Designing a minibinder against an HTH domain-containing protein

The target was an HTH domain-containing protein from an Oscillospiraceae bacterium.

Target sequence: MLQYLKKGRKNAVTRSELARLAGMSDRKMRKAIEDLRNEGYLICNLQDGRGYFIADDEQDLKAQMAINNARAMSILVQQKHIRRKLKEIKKEVPR

Starting binder: MTDEEFERIIRRAGPDALEILRAASARGDADISDVRELADNAALMGPEGVENFLRHFRHYVRVLAQ

Computed backbone of the complex, before any changes:
Amino acid sequence: MLQYLKKGRKNAVTRSELARLAGMSDRKMRKAIEDLRNEGYLICNLQDGRGYFIADDEQDLKAQMAINNARAMSILVQQKHIRRKLKEIKKEVPR
Amino acid sequence: MTDEEFERIIRRAGPDALEILRAASARGDADISDVRELADNAALMGPEGVENFLRHFRHYVRVLAQ
Repeated sequence: MLQYLKKGRKNAVTRSELARLAGMSDRKMRKAIEDLRNEGYLICNLQDGRGYFIADDEQDLKAQMAINNARAMSILVQQKHIRRKLKEIKKEVPR
Repeated sequence: MTDEEFERIIRRAGPDALEILRAASARGDADISDVRELADNAALMGPEGVENFLRHFRHYVRVLAQ
């Protein structure tokens, strides 16, 4: 997977091309990228249609961090809705 | 960041935002440490990052206030 990724935004590899190069389905490729990110590889996808690249400057890192930060906040919103529903279910259970 | 810096940022989301967050945390609806981590990240991204954080955080605060 890493061998197909290049440094810098200008050298990004599209999602479909990366899956093709790696010989993976789109789903399997996205899982492989997620695993690499969790291992600490600084792989960006800035959602501009260019695809995946290895970060090599501060601005691209900040842009990826902003995307991740927004996703994390959205998850906190979703968790509040789920928690609210779970509390309602608990009130319906007899003592 | 310091607690004072964090609180100053949170208050920029609205006059009641800090109180709403604290009340939600006290009832188990929020974890302030999660919000603090996101605010710390935003500060590393500079003033534009803080504005982006505040846009999303205002929505979260409205949900917590429900």

All structures and outcomes here were computed rather than measured, with each effect judged by comparing predicted interfaces.

The first candidate, D29E+F53Q, came out far ahead of the starting binder, which the model could not place reliably. In a binder loop, E29 now lay against the target's K80 and R84 and formed a salt bridge with R84. On binder helix 4, Q53 hydrogen-bonded to the target's N69. A longer acid and a polar amide plausibly suited these partners, though neither edit could be credited alone. This design became the parent, the running best on which further edits were made.

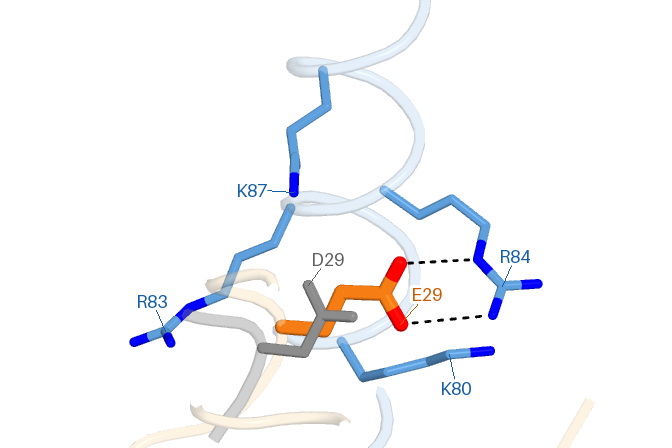
D29E near target K80, R83, R84 and K87, with the old side chain gray, the new one orange and target residues blue. In every panel, a dashed line is a polar contact in that particular model; only those that persist from model to model count as bonds in the text.

D34E+V63M ranked lower than the parent. On binder helix 3, E34 still touched the target's L76 and gained a salt bridge to its R83. On helix 4, M63 kept a backbone hydrogen bond to target K80 but lost valine's packing against V77 and K80. The binder's G28 and E29 also gave up contacts, so the new bridge apparently could not cover the losses.

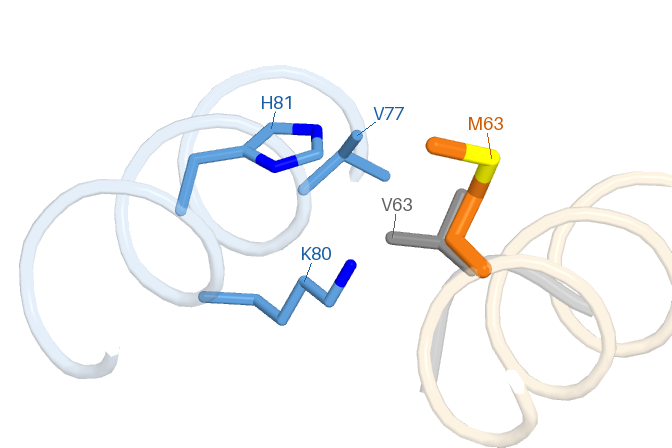
V63M beside target V77, K80 and H81.

R27Q+L64Y fell far behind in the prediction, with no dependable binding arrangement. In the parent, R27 on helix 2 made a backbone hydrogen bond to target K87 but sat near the like-charged R84, while L64 on helix 4 leaned on target K80. Removing repulsion should help, which cast suspicion on the bulky tyrosine without proving it responsible.

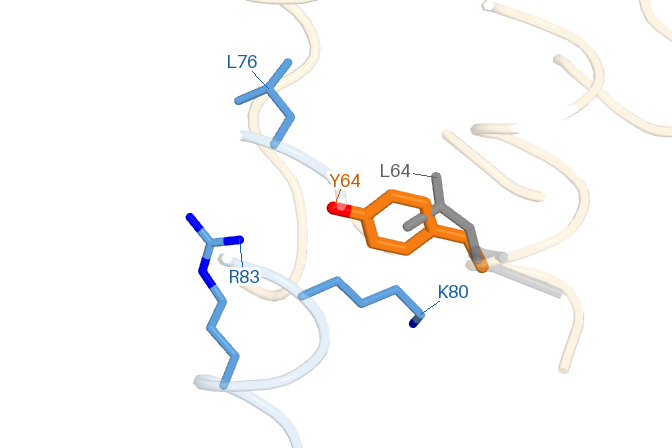
L64Y beside target L76, K80 and R83.

With A30V+Y60F, the binder was predicted to bind more weakly. Its loop position 30 still only grazed target R83, and F60 on helix 4 covered the target's M73, L76 and V77 as tyrosine had. The edited sites thus explained little, although the binder's E29 lost its packing against target R84.

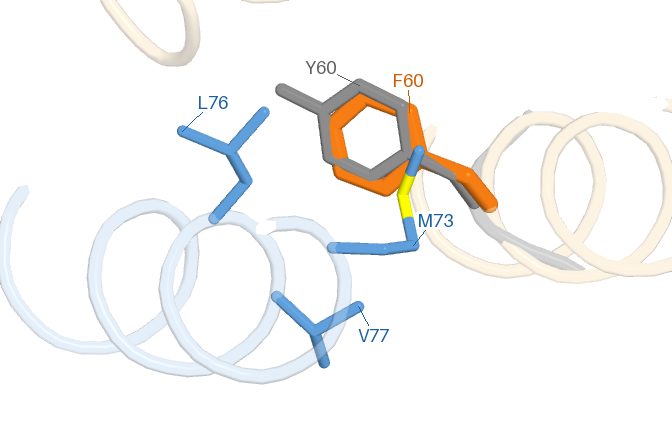
Y60F with target M73, L76 and V77.

E29A+D31Q+Q53A ranked far lower, and the model could no longer settle on a complex. Alanines could supply neither the salt bridge to target R84 nor the side-chain hydrogen bond to target N69. Those losses probably mattered more than replacing the binder's loop residue D31, which had only brushed target R83.

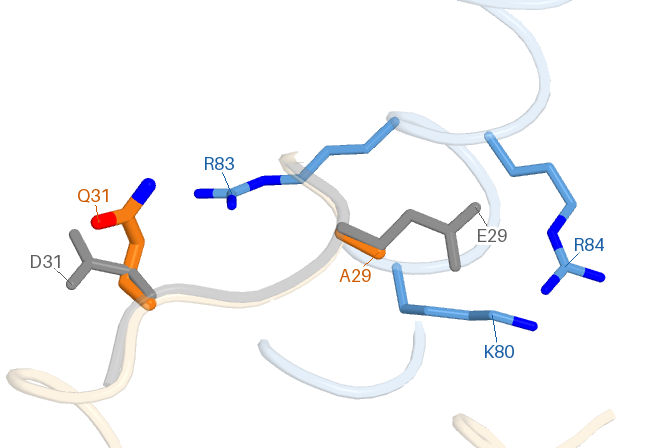
E29A+D31Q laid onto the parent's pose, near target K80, R83 and R84.

M45A+L64V was predicted to be severely damaging and left the binder's position uncertain. Its M45, on helix 3, had stretched across the target's K62, M65 and A66, and its L64 had met target K80. Shortening both hydrophobic side chains likely removed packing at opposite ends of the interface.

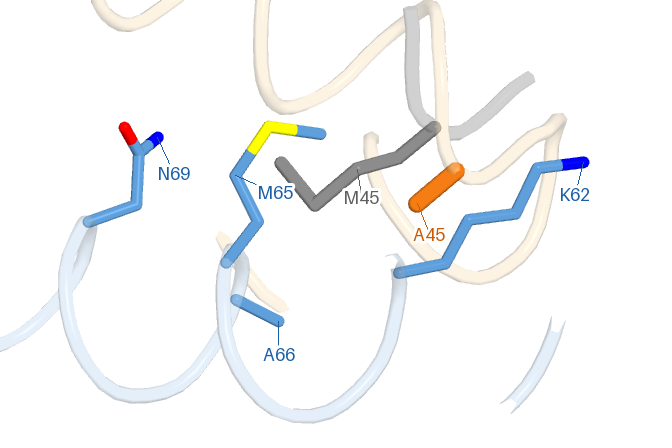
M45A with target K62, M65, A66 and N69.

The candidate E29D+N52Q+Q53F, which undid the first two edits and added another on helix 4, came out far behind. D29 exchanged the salt bridge with target R84 for bridges to K80 and K87. Q52 hydrogen-bonded to the backbone of target A66, and F53 rested on target M73 instead of bonding to N69. Given such gains, the contacts did not readily explain the result, though the particular links to R84 and N69 may have been hard to replace.

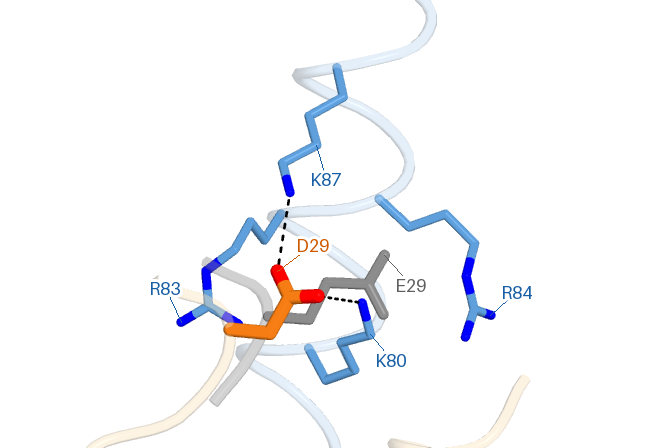
E29D among target K80, R83, R84 and K87.

A42D+V63I was much less likely to bind, by the model, which found no convincing fit. The parent's A42, on helix 3, lay just within reach of target N69, where an aspartate might have buried an unpaired charge. Isoleucine might also have crowded the spot where the binder's V63 met target V77 and K80.

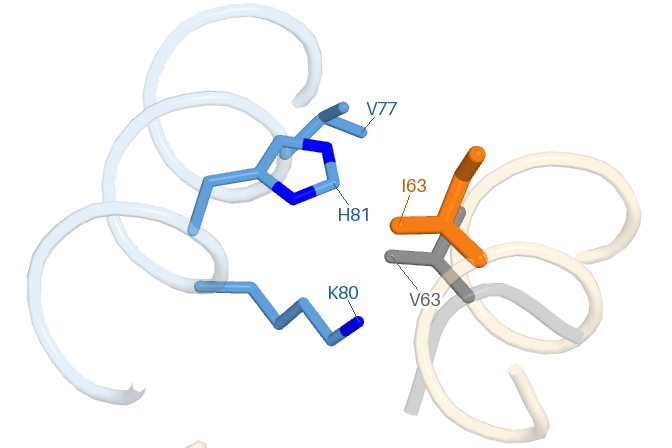
V63I beside target V77, K80 and H81.

L38F+M45H ranked far below the parent and could not be placed with confidence. On binder helix 3, L38 had nestled against target N69 and M73, with a backbone hydrogen bond to N69, while M45 had covered target K62, M65 and A66. Rigid rings may have fitted these surfaces less well than flexible aliphatic chains.

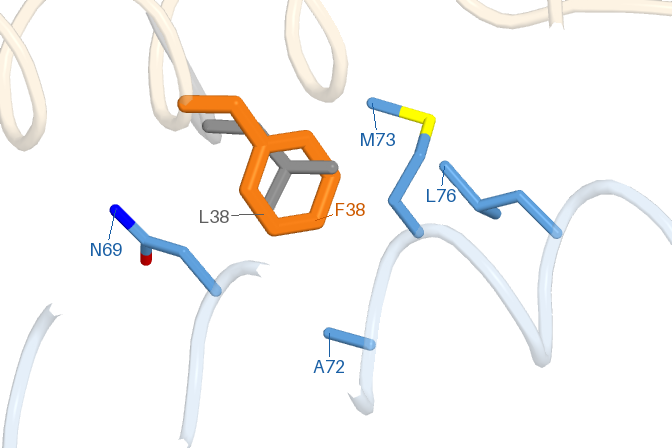
L38F with target N69, A72, M73 and L76.

D40S+V61I came out ahead in the prediction and became the new parent. Neither position, on binder helices 3 and 4 respectively, touched the target consistently before or after. Elsewhere, the binder's H56 gained packing against target A70, while its L44 lost contact with target M65. Any benefit was probably indirect, perhaps a small shift in how the helices sat.

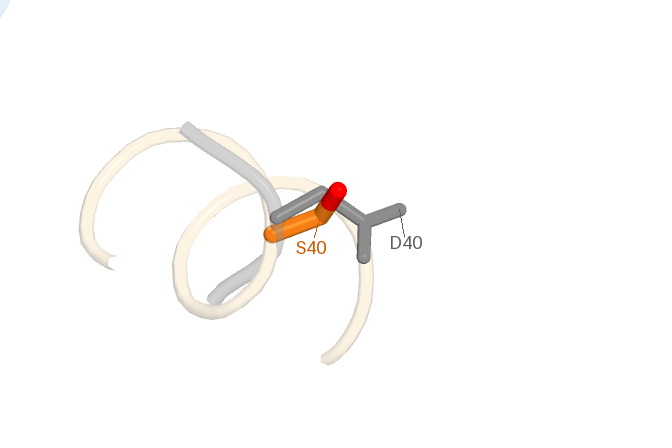
D40S, with no target residue close enough to be drawn.

D31A+F57W was predicted to be tolerated, ranking about level, and the parent was retained. A31 skimmed target R83 as aspartate had, and W57 on helix 4 met target M73 as phenylalanine had. Other contacts came and went, but the larger ring found no additional partner.

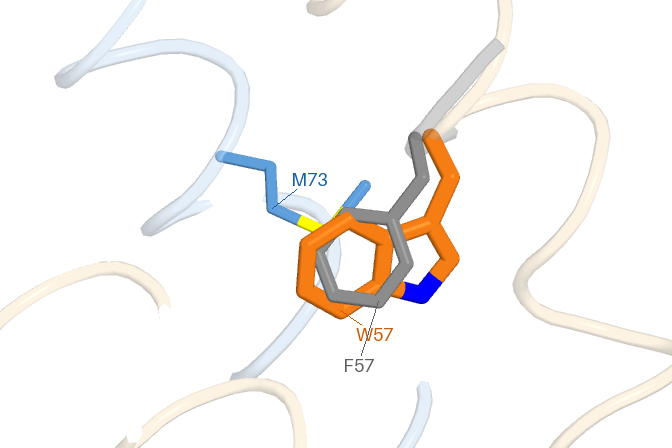
F57W beside target M73.

For E29Q+D31S, predicted binding was far weaker, and no trustworthy complex emerged. Glutamine has nearly the shape of glutamate but cannot form its salt bridge with target R84. Because serine removed another acid from the same binder loop, the result suggested that this basic part of the target needed negative charge opposite it.

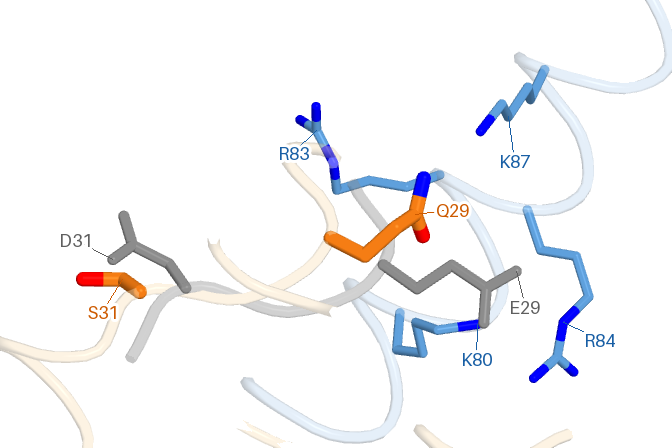
E29Q+D31S near target K80, R83, R84 and K87.

L38H+V63L landed far behind, without a well-defined placement. The parent's L38 had fitted against target N69, A72 and M73, a largely nonpolar patch that polar histidine would be expected to suit poorly. Leucine at binder position 63 may also have upset valine's fit against target V77.

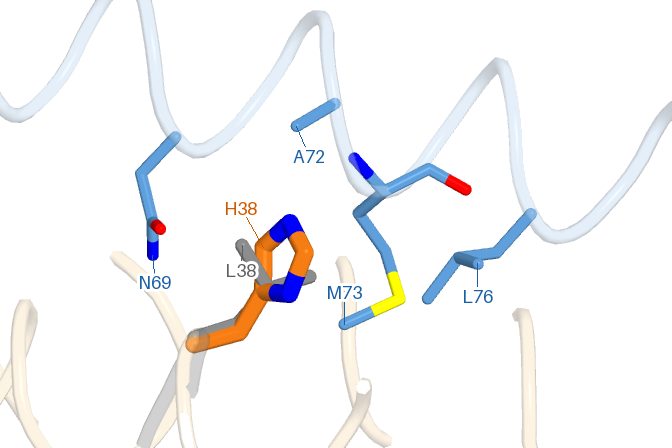
L38H with target N69, A72, M73 and L76.

The model rated L38H+A42F+Q53K much less likely to bind and could not position it reliably. All three original binder residues had reached target N69, with L38 and Q53 hydrogen-bonding to it. Two rings and a positive charge probably disrupted that closely fitted neighborhood.

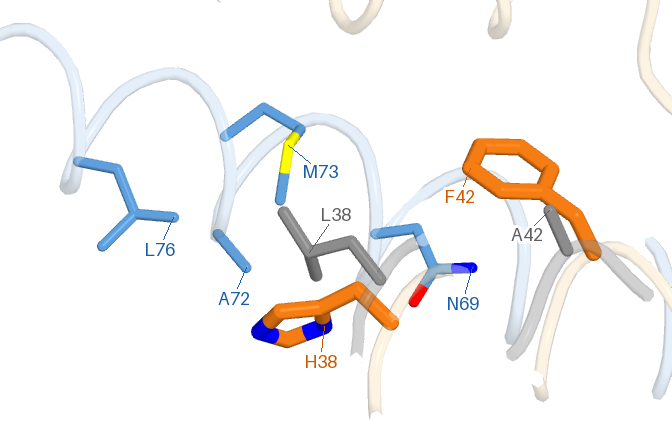
L38H+A42F around target N69, A72, M73 and L76.

L38Y+L44R ranked far lower. Y38 kept the backbone hydrogen bond to target N69 and the packing against N69 and M73, but lost A72. R44 on helix 3, like leucine, scarcely reached target K62. The binder's N41 lost its hold on target M65 and N69, and its G28 lost a backbone bond to target R83, as though the larger ring had nudged the binder out of place.

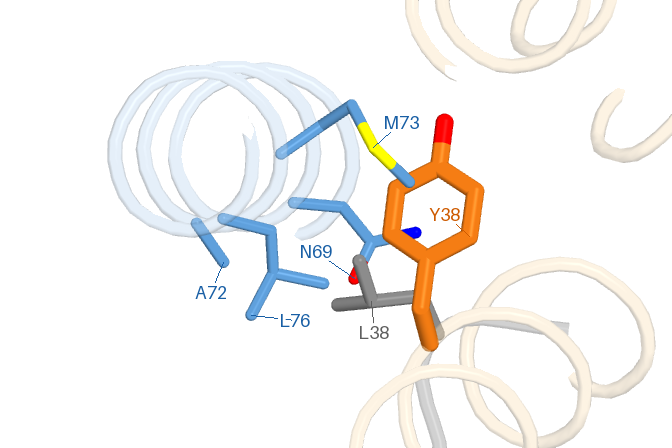
L38Y with target N69, A72, M73 and L76.

R27D+E37A+R55Q was predicted to be advantageous and was carried forward. D27 kept the backbone hydrogen bond to target K87 while removing a positive charge beside target R84. Binder positions 37 and 55 made no lasting target contact. The binder's E29 gained a salt bridge to target K87, and its Q53 a hydrogen bond to the backbone of target A66, though some packing was lost elsewhere. Relief of repulsion was a plausible cause, but the edits were not tested separately.

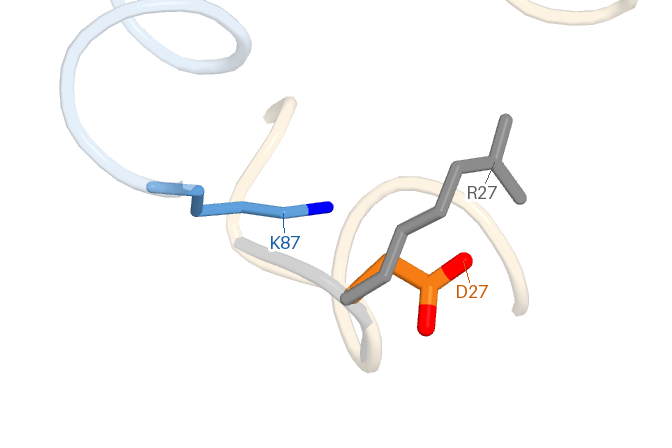
R27D beside target K87.

A42G+L44Q+Q53P came out far behind this new parent, with no credible docking. The binder's A42 and L44 had made only glancing contacts, but its Q53 had hydrogen-bonded to target A66 and N69 and pressed against N69 and M73. Proline could not replace that amide, and both proline and glycine may have destabilized their helices.

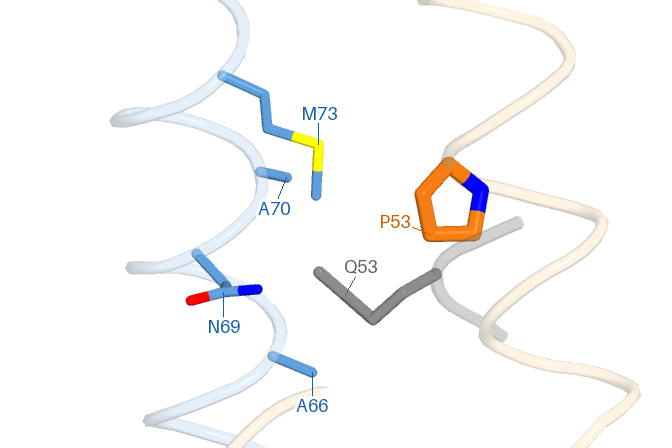
Q53P laid onto the parent's pose, near target A66, N69, A70 and M73.

The best design overall combined R27D+D29E+E37A+D40S+F53Q+R55Q+V61I. It ranked far higher than the start and had a confidently predicted interface.

Final binder: MTDEEFERIIRRAGPDALEILRAASADGEADISDVRALASNAALMGPEGVENQLQHFRHYIRVLAQ

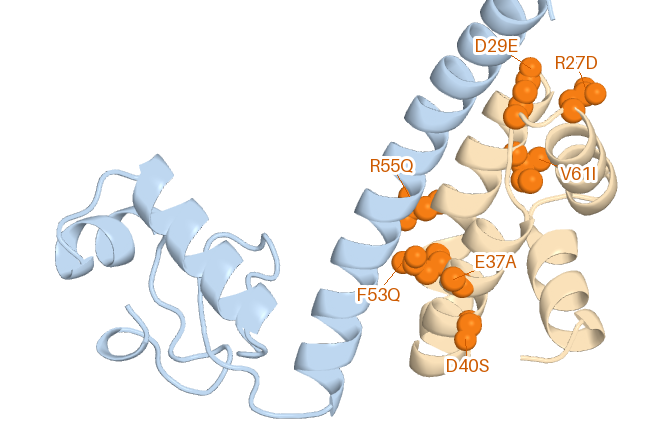
The final complex, with the target pale blue, the binder pale orange and side chains that differ from the start as orange spheres.

Taken together, the predictions favored an acidic binder loop facing the target's K80, R83, R84 and K87, with glutamate at 29 and aspartate rather than arginine nearby at 27. Around target N69, they favored hydrogen-bonding amides, the binder's N41 and Q53. Along the target's nonpolar surface from M65 to V77, they favored the binder's aliphatic L38, M45 and V63 and the rings of H56, F57 and Y60, with tryptophan tolerated at 57 and L64 resting on target K80.

They disfavored candidates that neutralized or shortened the binder's E29, replaced Q53 or V63, put rings at 38, enlarged A42, trimmed M45 and L64, or introduced helix breakers. Because every candidate carried several edits, each of these preferences for a single position remained an inference.